Designing a minibinder for diadenosine tetraphosphate hydrolase

The target is diadenosine tetraphosphate (Ap4A) hydrolase from the Terrabacteria group.

Target sequence: MGQITEPQTCFICRKHNGEIDSPGGAVYEDEWVFAGHAFIPDGKDTAYLGMLLLEPKRHVANWIDLSDAEGEAMGRAAARIARALKKVCRAEHVYTFVLGHSIDHLHMFIIPRYPDTPREFWGLNVDDWPGAPRGGIEEIEDLCEDLRSALE

Starting binder sequence: KVLSYEELYKKIKKTIKEIEELKKKNNDLKKSKSLINELASDYYAYKAKNQHSKDKKDKERLKELEEAYKYAVDLFHKLFYKEIVNALRQ

Structure prediction before any mutation:
């Protein structure tokens, strides 16, 4: 159903092509994958700091659609990014998950759990914690710069 | 099956209006995405047929359609920015 036309109208593909700015710029990028910070939710001034998205550059919907080379690139990047997040954010834990219910371009969340996060907010609920570290565009830019430095 | 210049131009304008109406009426991201994807299919079919023409008029028409098409896609993403950002988290 329009595989050729989906990349040109896909928000994520346009972000990878530079047509839509990723907040703080690419944290990690190679020929296979792109990782950047999640957008600030509309109606909010801040986002959960360190909530990253790792995406294949090819327009594919899910893990089952990846080539072996793409899967290897995604896995390698995810591990490197998780280590950078643990170091830079001083995370106690790093979550990775794919939901993909609404957007048909594969995007893997990579999210630090900060110290003192109450148990009720662990996992998928870390962003619901009122005490979570949050930042606006300036803080996101600073974090992404630190992450890029840690990934060198 | 490939639309003429006039038909595609008219469809681009119609799609823009429909997406604006869907935003106002019920904020319908899914249906709006379907409309923009259909437009993309028609645009790229036109481009494939016409991109190698040496006729100056054909080149000017393709450029004009490309600009109008890109405007439509950009408008779609601007109008539904909030919904797309939220949908990424689902």
């Amino acid at each position: 159903m329009g595989q050729i036309t989906e990349p040109q109208t896909c928000f994520i593909c346009r972000k990878h092509n530079g047509e839509i700015d990723s907040p703080g710029g690419a944290v990690y990028e190679d020929e296979w994958v792109f990782a950047g910070h999640a957008f600030i939710p509309d109606g909010k001034d801040t986002a959960y700091l360190g909530m990253l998205l790792l995406e294949p550059k090819r327009h594919v919907a899910n893990w089952i659609d990846l080539s072996d080379a793409e899967g290897e690139a995604m896995g390698r990047a995810a591990a490197r990014i998780a280590r950078a997040l643990k170091k830079v954010c001083r995370a106690e834990h790093v979550y990775t998950f794919v939901l993909g219910h609404s957007i048909d371009h594969l995007h893997m969340f990579i999210i630090p759990r900060y110290p003192d996060t109450p148990r009720e907010f662990w996992g998928l609920n870390v962003d619901d914690w009122p005490g979570a570290p949050r930042g606006g565009i300036e803080e996101i830019e600073d974090l992404c710069e630190d992450l890029r430095s840690a990934l060198e | 099956k490939v639309l003429s210049y006039e038909e595609l131009y008219k469809k681009i304008k119609k799609t823009i209006k429909e997406i604006e109406e869907l935003k106002k009426k019920n904020n319908d991201l899914k249906k709006s995405k379907s409309l923009i994807n259909e437009l993309a299919s028609d645009y790229y079919a036109y481009k494939a047929k016409n991109q190698h023409s040496k006729d100056k008029k054909d080149k000017e028409r393709l450029k004009e359609l490309e600009e109008a098409y890109k405007y439509a896609v950009d408008l779609f993403h601007k109008l539904f920015y909030k919904e797309i950002v939220n949908a990424l988290r689902q």

Every structure and outcome described here is a computational prediction, and none has been measured.

Candidate 1. The model suggests that swapping Lys33 to Gln, in the binder's second helix, raises affinity for the target. Lysine only grazes the target's Thr9, whereas glutamine hydrogen-bonds to its backbone. The neutral amide seems the better partner for this loop, even though binder Ala40 loses contact with target Thr5. This design becomes the parent sequence.

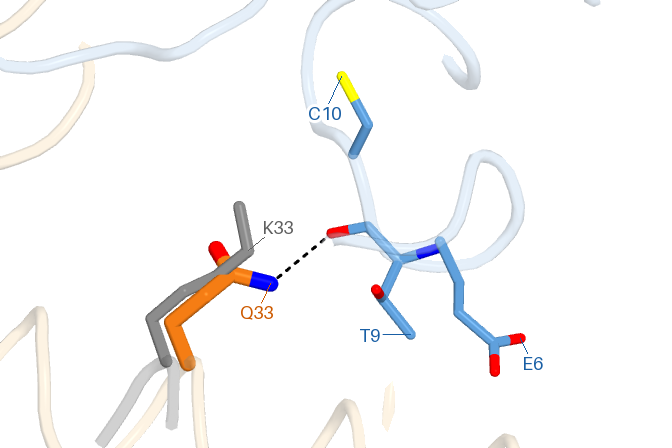
Lys33 to Gln near Glu6, Thr9 and Cys10, with the old side chain gray, the new one orange and the target's residues blue. Dashes in these pictures mark polar contacts in a single prediction; the text counts only contacts that most of the models share.

Candidate 2. The Arg89 to Tyr variant, altered at the end of the third helix, is predicted to perform better than the parent sequence. Both residues hydrogen-bond to the backbone of target Phe39 and touch Pro41, but tyrosine also reaches Met51 and Phe109. Binder Leu88 gains contact with Phe39 as well. An aromatic ring probably suits these nonpolar surroundings better than a charged group, and the swap is kept.

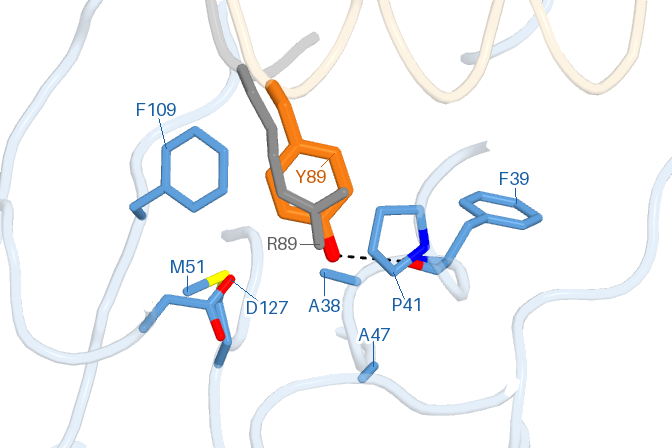
Arg89 to Tyr, with target residues including Phe39, Pro41, Met51 and Phe109.

Candidate 3. Against the parent sequence, Lys25 to Glu in the first helix likely ties on binding. Neither side chain has a lasting contact with the target, which may be why reversing the charge matters so little. A new contact between binder Leu29 and target Gln3 brings no evident benefit, and Lys25 stays.

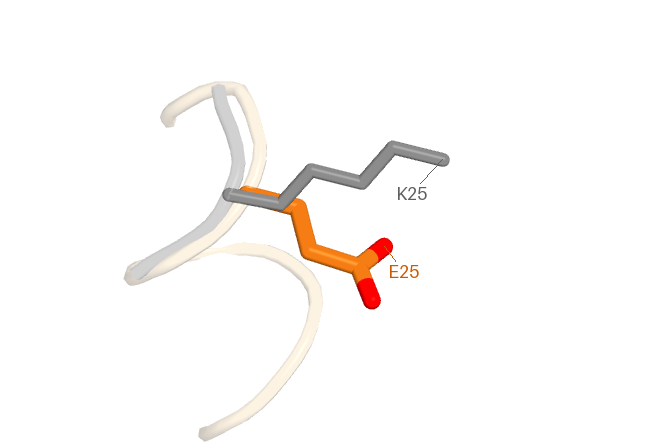
Lys25 to Glu, with no target residue near enough to be drawn.

Candidate 4. In predicted binding, the Leu88 to Pro variant is severely impaired. Leucine, late in the third helix, nestles among the target's Phe11, Ile12, Phe39, Ile103 and His107, and its backbone hydrogen-bonds to His107. With proline, the model finds no reliable bound arrangement. Proline lacks leucine's reach and may also distort the helix, so the swap is dropped.

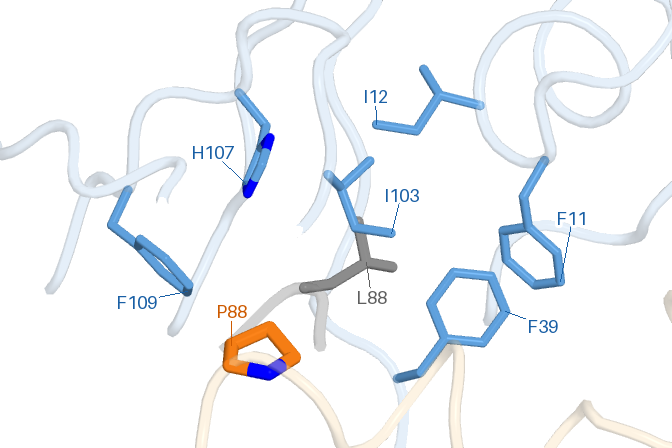
Leu88 to Pro, laid onto the earlier design's pose, with target residues including Phe11, Ile12, Ile103 and His107.

Candidate 5. The model suggests that Leu88 to Glu leaves affinity far lower than that of the parent sequence. Again the complex cannot be placed with confidence. Glutamate is comfortable in helices, so backbone distortion is unlikely to be the common explanation. More probably, the largely hydrophobic pocket needs leucine's nonpolar bulk and poorly accommodates a carboxylate.

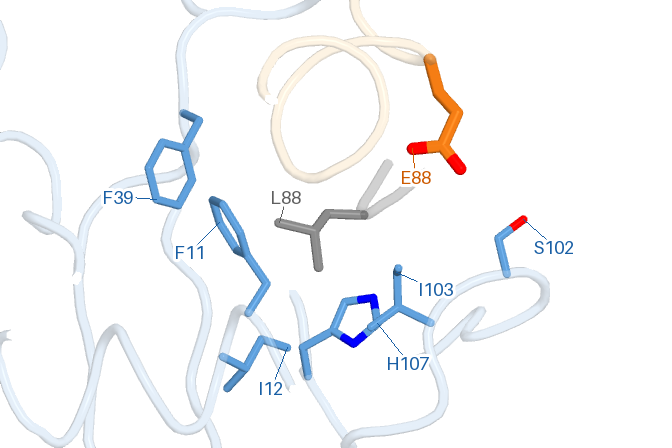
Leu88 to Glu, superimposed on the earlier design's pose, with target residues including Phe11, Ile12, Phe39 and Ile103.

Candidate 6. The Asn37 to Lys variant, altered in the second helix, performs worse than the parent sequence in the prediction. Asparagine hydrogen-bonds to target Thr9, and lysine trades that bond for salt bridges with Glu6 and Asp104. Binder Asn86 also gains a hydrogen bond to the backbone of target Asp42. These additions apparently fail to repay the loss, perhaps because exposed ion pairs compete with water. Asn37 stays.

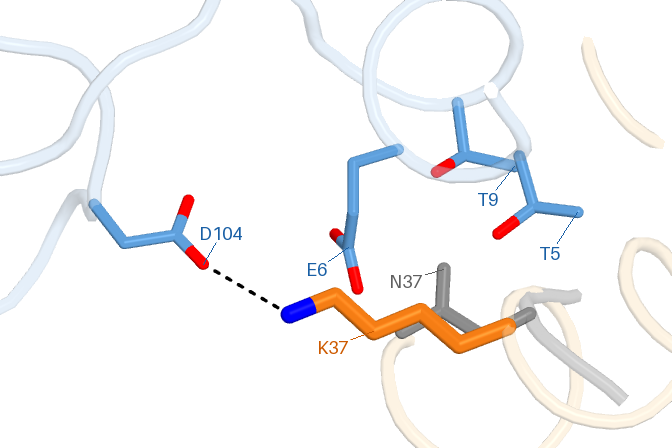
Asn37 to Lys beside the target's Thr5, Glu6, Thr9 and Asp104.

Candidate 7. Against the parent sequence, Asn37 to Asp likely comes out even on binding. Aspartate preserves the hydrogen bond to target Thr9 and adds contact with Thr5. Taken with the lysine result, this suggests that a short side chain able to bond to Thr9 is what counts, whether neutral or acidic. The parent sequence is unchanged.

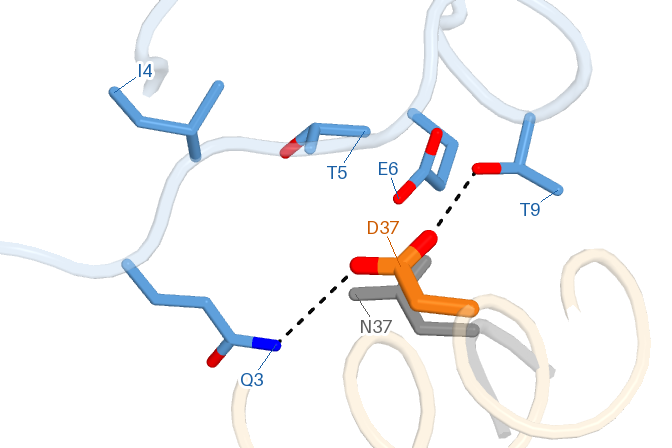
Asn37 to Asp, with target residues including Thr5, Glu6 and Thr9.

Candidate 8. Binding-wise, the Leu88 to Lys variant is predicted to be greatly weakened. No dependable pose emerges, so there are no new contacts to interpret. Lysine's long aliphatic stem evidently cannot stand in for leucine. Since both charges and proline fare badly, the simplest inference is that this pocket requires a well-fitting hydrophobic side chain, and Leu88 remains.

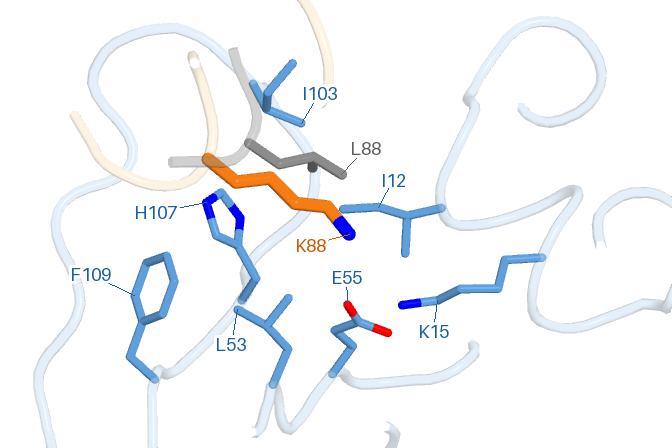
Leu88 to Lys, with target residues including Ile12, Ile103, His107 and Phe109.

Candidate 9. The model suggests that Val85 to Met, in the third helix, lowers affinity sharply. Valine rests against target Phe39, and methionine touches both Phe39 and Phe11. However, binder Leu88 loses contact with those same rings, and binder Tyr89 parts from target Pro41. The longer side chain seems to gain its contact by displacing its neighbors, and it is not kept.

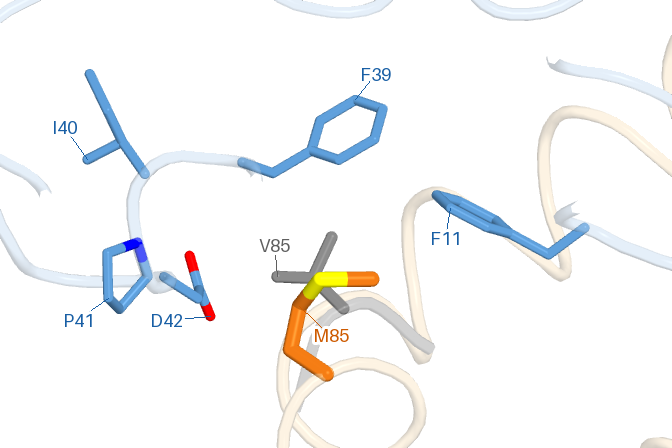
Val85 to Met, with target residues including Phe11, Phe39 and Pro41.

Candidate 10. The Tyr81 to Phe variant, also in the third helix, is expected to perform on par with the parent sequence. Either ring lies against the target's Phe11 and Phe39, so the hydroxyl appears dispensable. Binder Leu88 loses its contact with Phe39 at no clear cost. With nothing gained, Tyr81 stays.

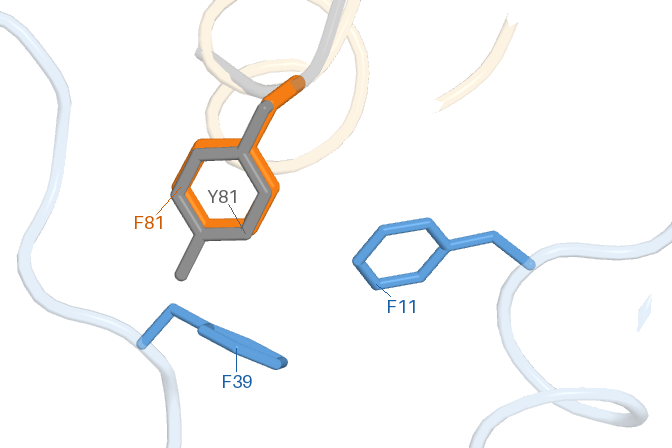
Tyr81 to Phe next to the target's Phe11 and Phe39.

Candidate 11. Against the parent sequence, Tyr89 to Asn likely loses heavily on binding. Asparagine merely brushes target Phe109, giving up tyrosine's hydrogen bond to the Phe39 backbone and its contacts with Pro41 and Met51. Binder Gln90 loses hydrogen bonds to target His101 and Ser102, and binder Leu88 separates from Phe39. A salt bridge from binder Lys82 to target Asp42 does not compensate. A large residue at 89 probably steadies the whole end of the binder, and tyrosine is retained.

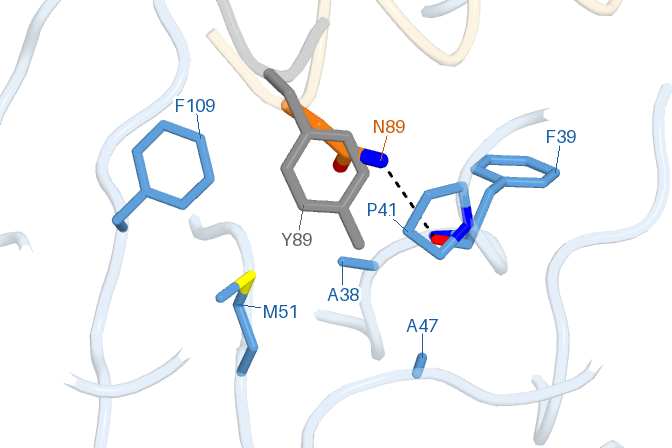
Tyr89 to Asn, with target residues including Phe39, Pro41, Met51 and Phe109.

Candidate 12. In modelled binding, the Ile36 to Asn variant is impaired. Both side chains touch target Thr9 from the second helix, and binder Asn37 even gains contact with Thr5, so the contacts alone do not explain the decline. Isoleucine may offer a better nonpolar surface or support the helix better. It stays in place.

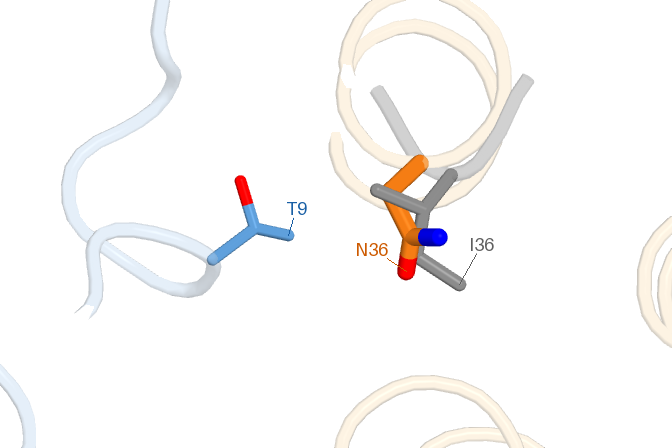
Ile36 to Asn beside the target's Thr9.

Candidate 13. The model suggests that Gln90 to Lys, at the binder's C-terminus, leaves affinity about where it was. The hydrogen bond to target Ser102 disappears, while those from the binder's backbone to target His101 persist. This residue appears to contribute mainly through its backbone. The swap is not adopted.

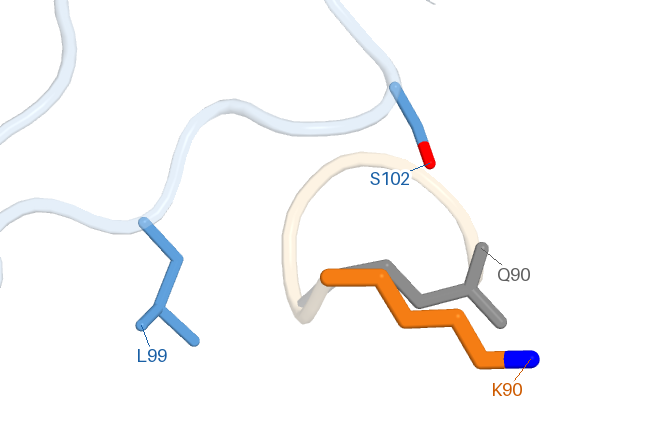
Gln90 to Lys near the target's Leu99 and Ser102.

Candidate 14. The Asn86 to Met variant, altered in the third helix, is predicted to perform much like the parent sequence. Asparagine has only a glancing contact with target Asp42, while methionine lies against both Pro41 and Asp42. Binder Lys82 also forms a salt bridge with Asp42. Extra contact along this loop seems to add little, and Asn86 stays.

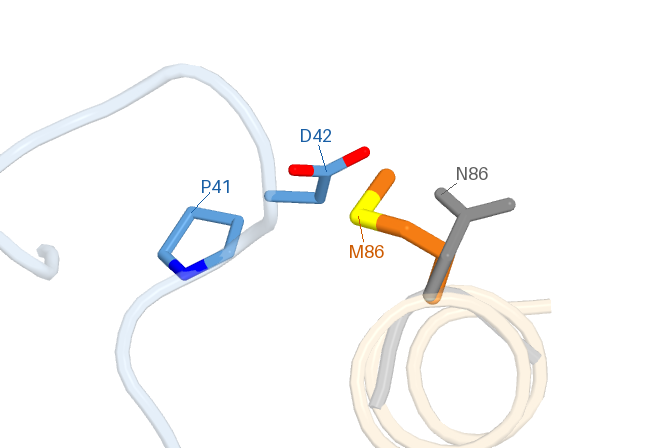
Asn86 to Met alongside the target's Pro41 and Asp42.

Candidate 15. Against the parent sequence, His77 to Tyr in the third helix likely loses on binding by a wide margin. Histidine hydrogen-bonds to target Arg14 and the Thr9 backbone, and touches Phe11, Arg14 and Ile20. Tyrosine bonds to the backbone of Thr9, Cys10 and Phe11, but forfeits the Arg14 hydrogen bond and the Ile20 contact. Binder Val73 also loses Arg14, while binder Asn86 engages target Asp42. The larger ring may upset the fit around Arg14, and histidine is retained.

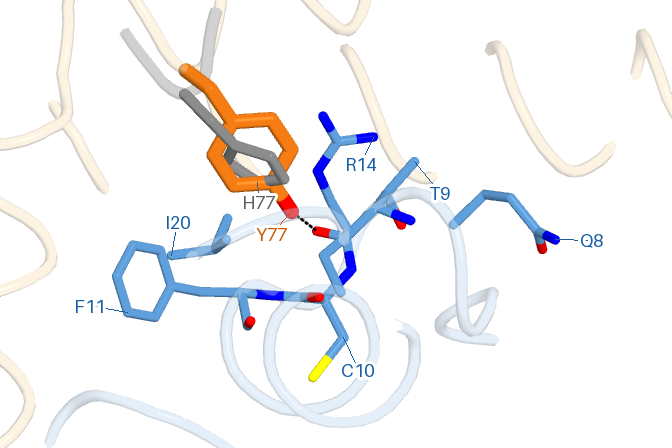
His77 to Tyr, with target residues including Thr9, Phe11, Arg14 and Ile20.

Candidate 16. Binding-wise, the Tyr81 to Asp variant is computed to be drastically impaired. The ring that covers target Phe11 and Phe39 is gone, and the model settles on no trustworthy complex. Given that phenylalanine is tolerated, this patch probably needs a broad nonpolar face, which a small charged residue cannot supply. The swap is dropped.

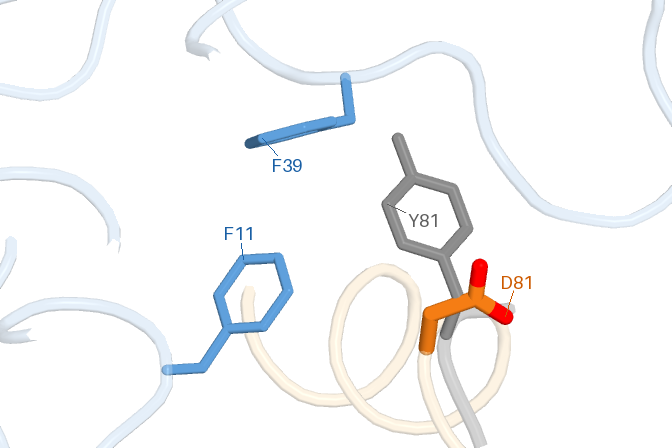
Tyr81 to Asp with the target's Phe11 and Phe39.

Candidate 17. The model suggests that Ala40 to Glu, in the second helix, raises affinity above that of the parent sequence. Alanine scarcely reaches target Thr9. Glutamate lies along Ile4, Pro7 and Thr9, hydrogen-bonding to the Thr9 side chain and the backbone of Gln8 and Thr9. Binder Tyr44 shifts from target Gln8 to Ile4. The carboxylate probably suits the loop's available hydrogen-bond donors, and the swap is kept.

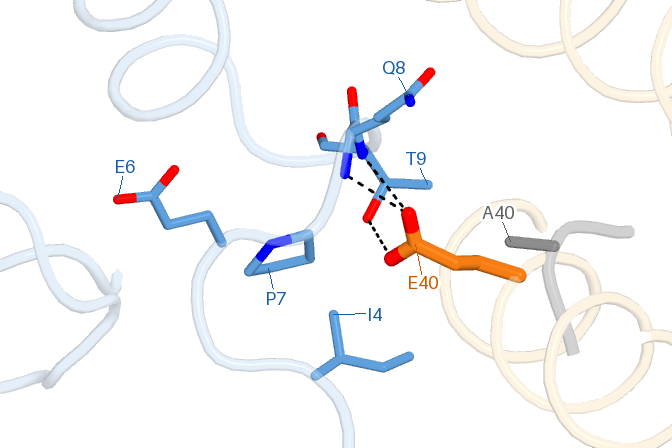
Ala40 to Glu, with target residues including Ile4, Pro7, Gln8 and Thr9.

The best design overall combines Lys33 to Gln, Arg89 to Tyr and Ala40 to Glu. It is predicted to bind far better than the starting binder, and its interface is modelled with confidence.

Final binder sequence: KVLSYEELYKKIKKTIKEIEELKKKNNDLKKSQSLINELESDYYAYKAKNQHSKDKKDKERLKELEEAYKYAVDLFHKLFYKEIVNALYQ

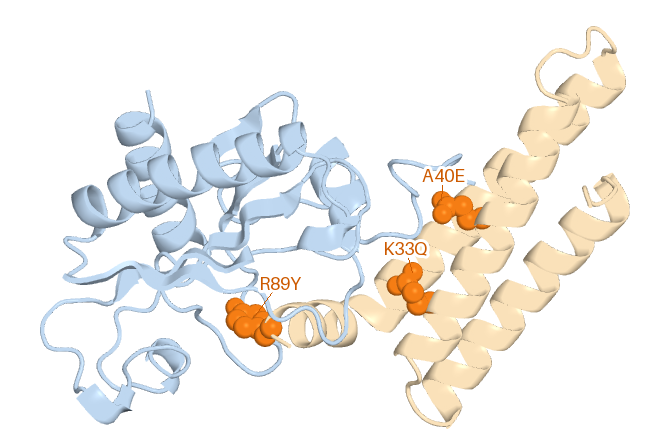
The whole final complex, with the target pale blue, the binder pale orange and the side chains that differ from the start shown as orange spheres.

The predictions favor a binder that meets the target's nonpolar surface around Phe11, Ile12, Phe39 and Ile103 with closely fitted side chains. On the third helix, that means leucine at 88, an aromatic ring at 81 and compact valine at 85. Tyrosine at 89 extends this surface to target Pro41 and Met51 while bonding to the Phe39 backbone, and histidine at 77 is preferred beside target Arg14.

On the second helix, the predictions favor hydrogen bonds to the target's loop around Thr9, from glutamine at 33, asparagine or aspartate at 37 and glutamate at 40, with isoleucine alongside at 36. Binder positions 25, 86 and 90 tolerate the swaps tried. The changes to avoid are charge or proline at 88, small polar residues at 36, 81 or 89, lysine at 37, and added bulk at 77 or 85, where new contacts come at the expense of existing ones.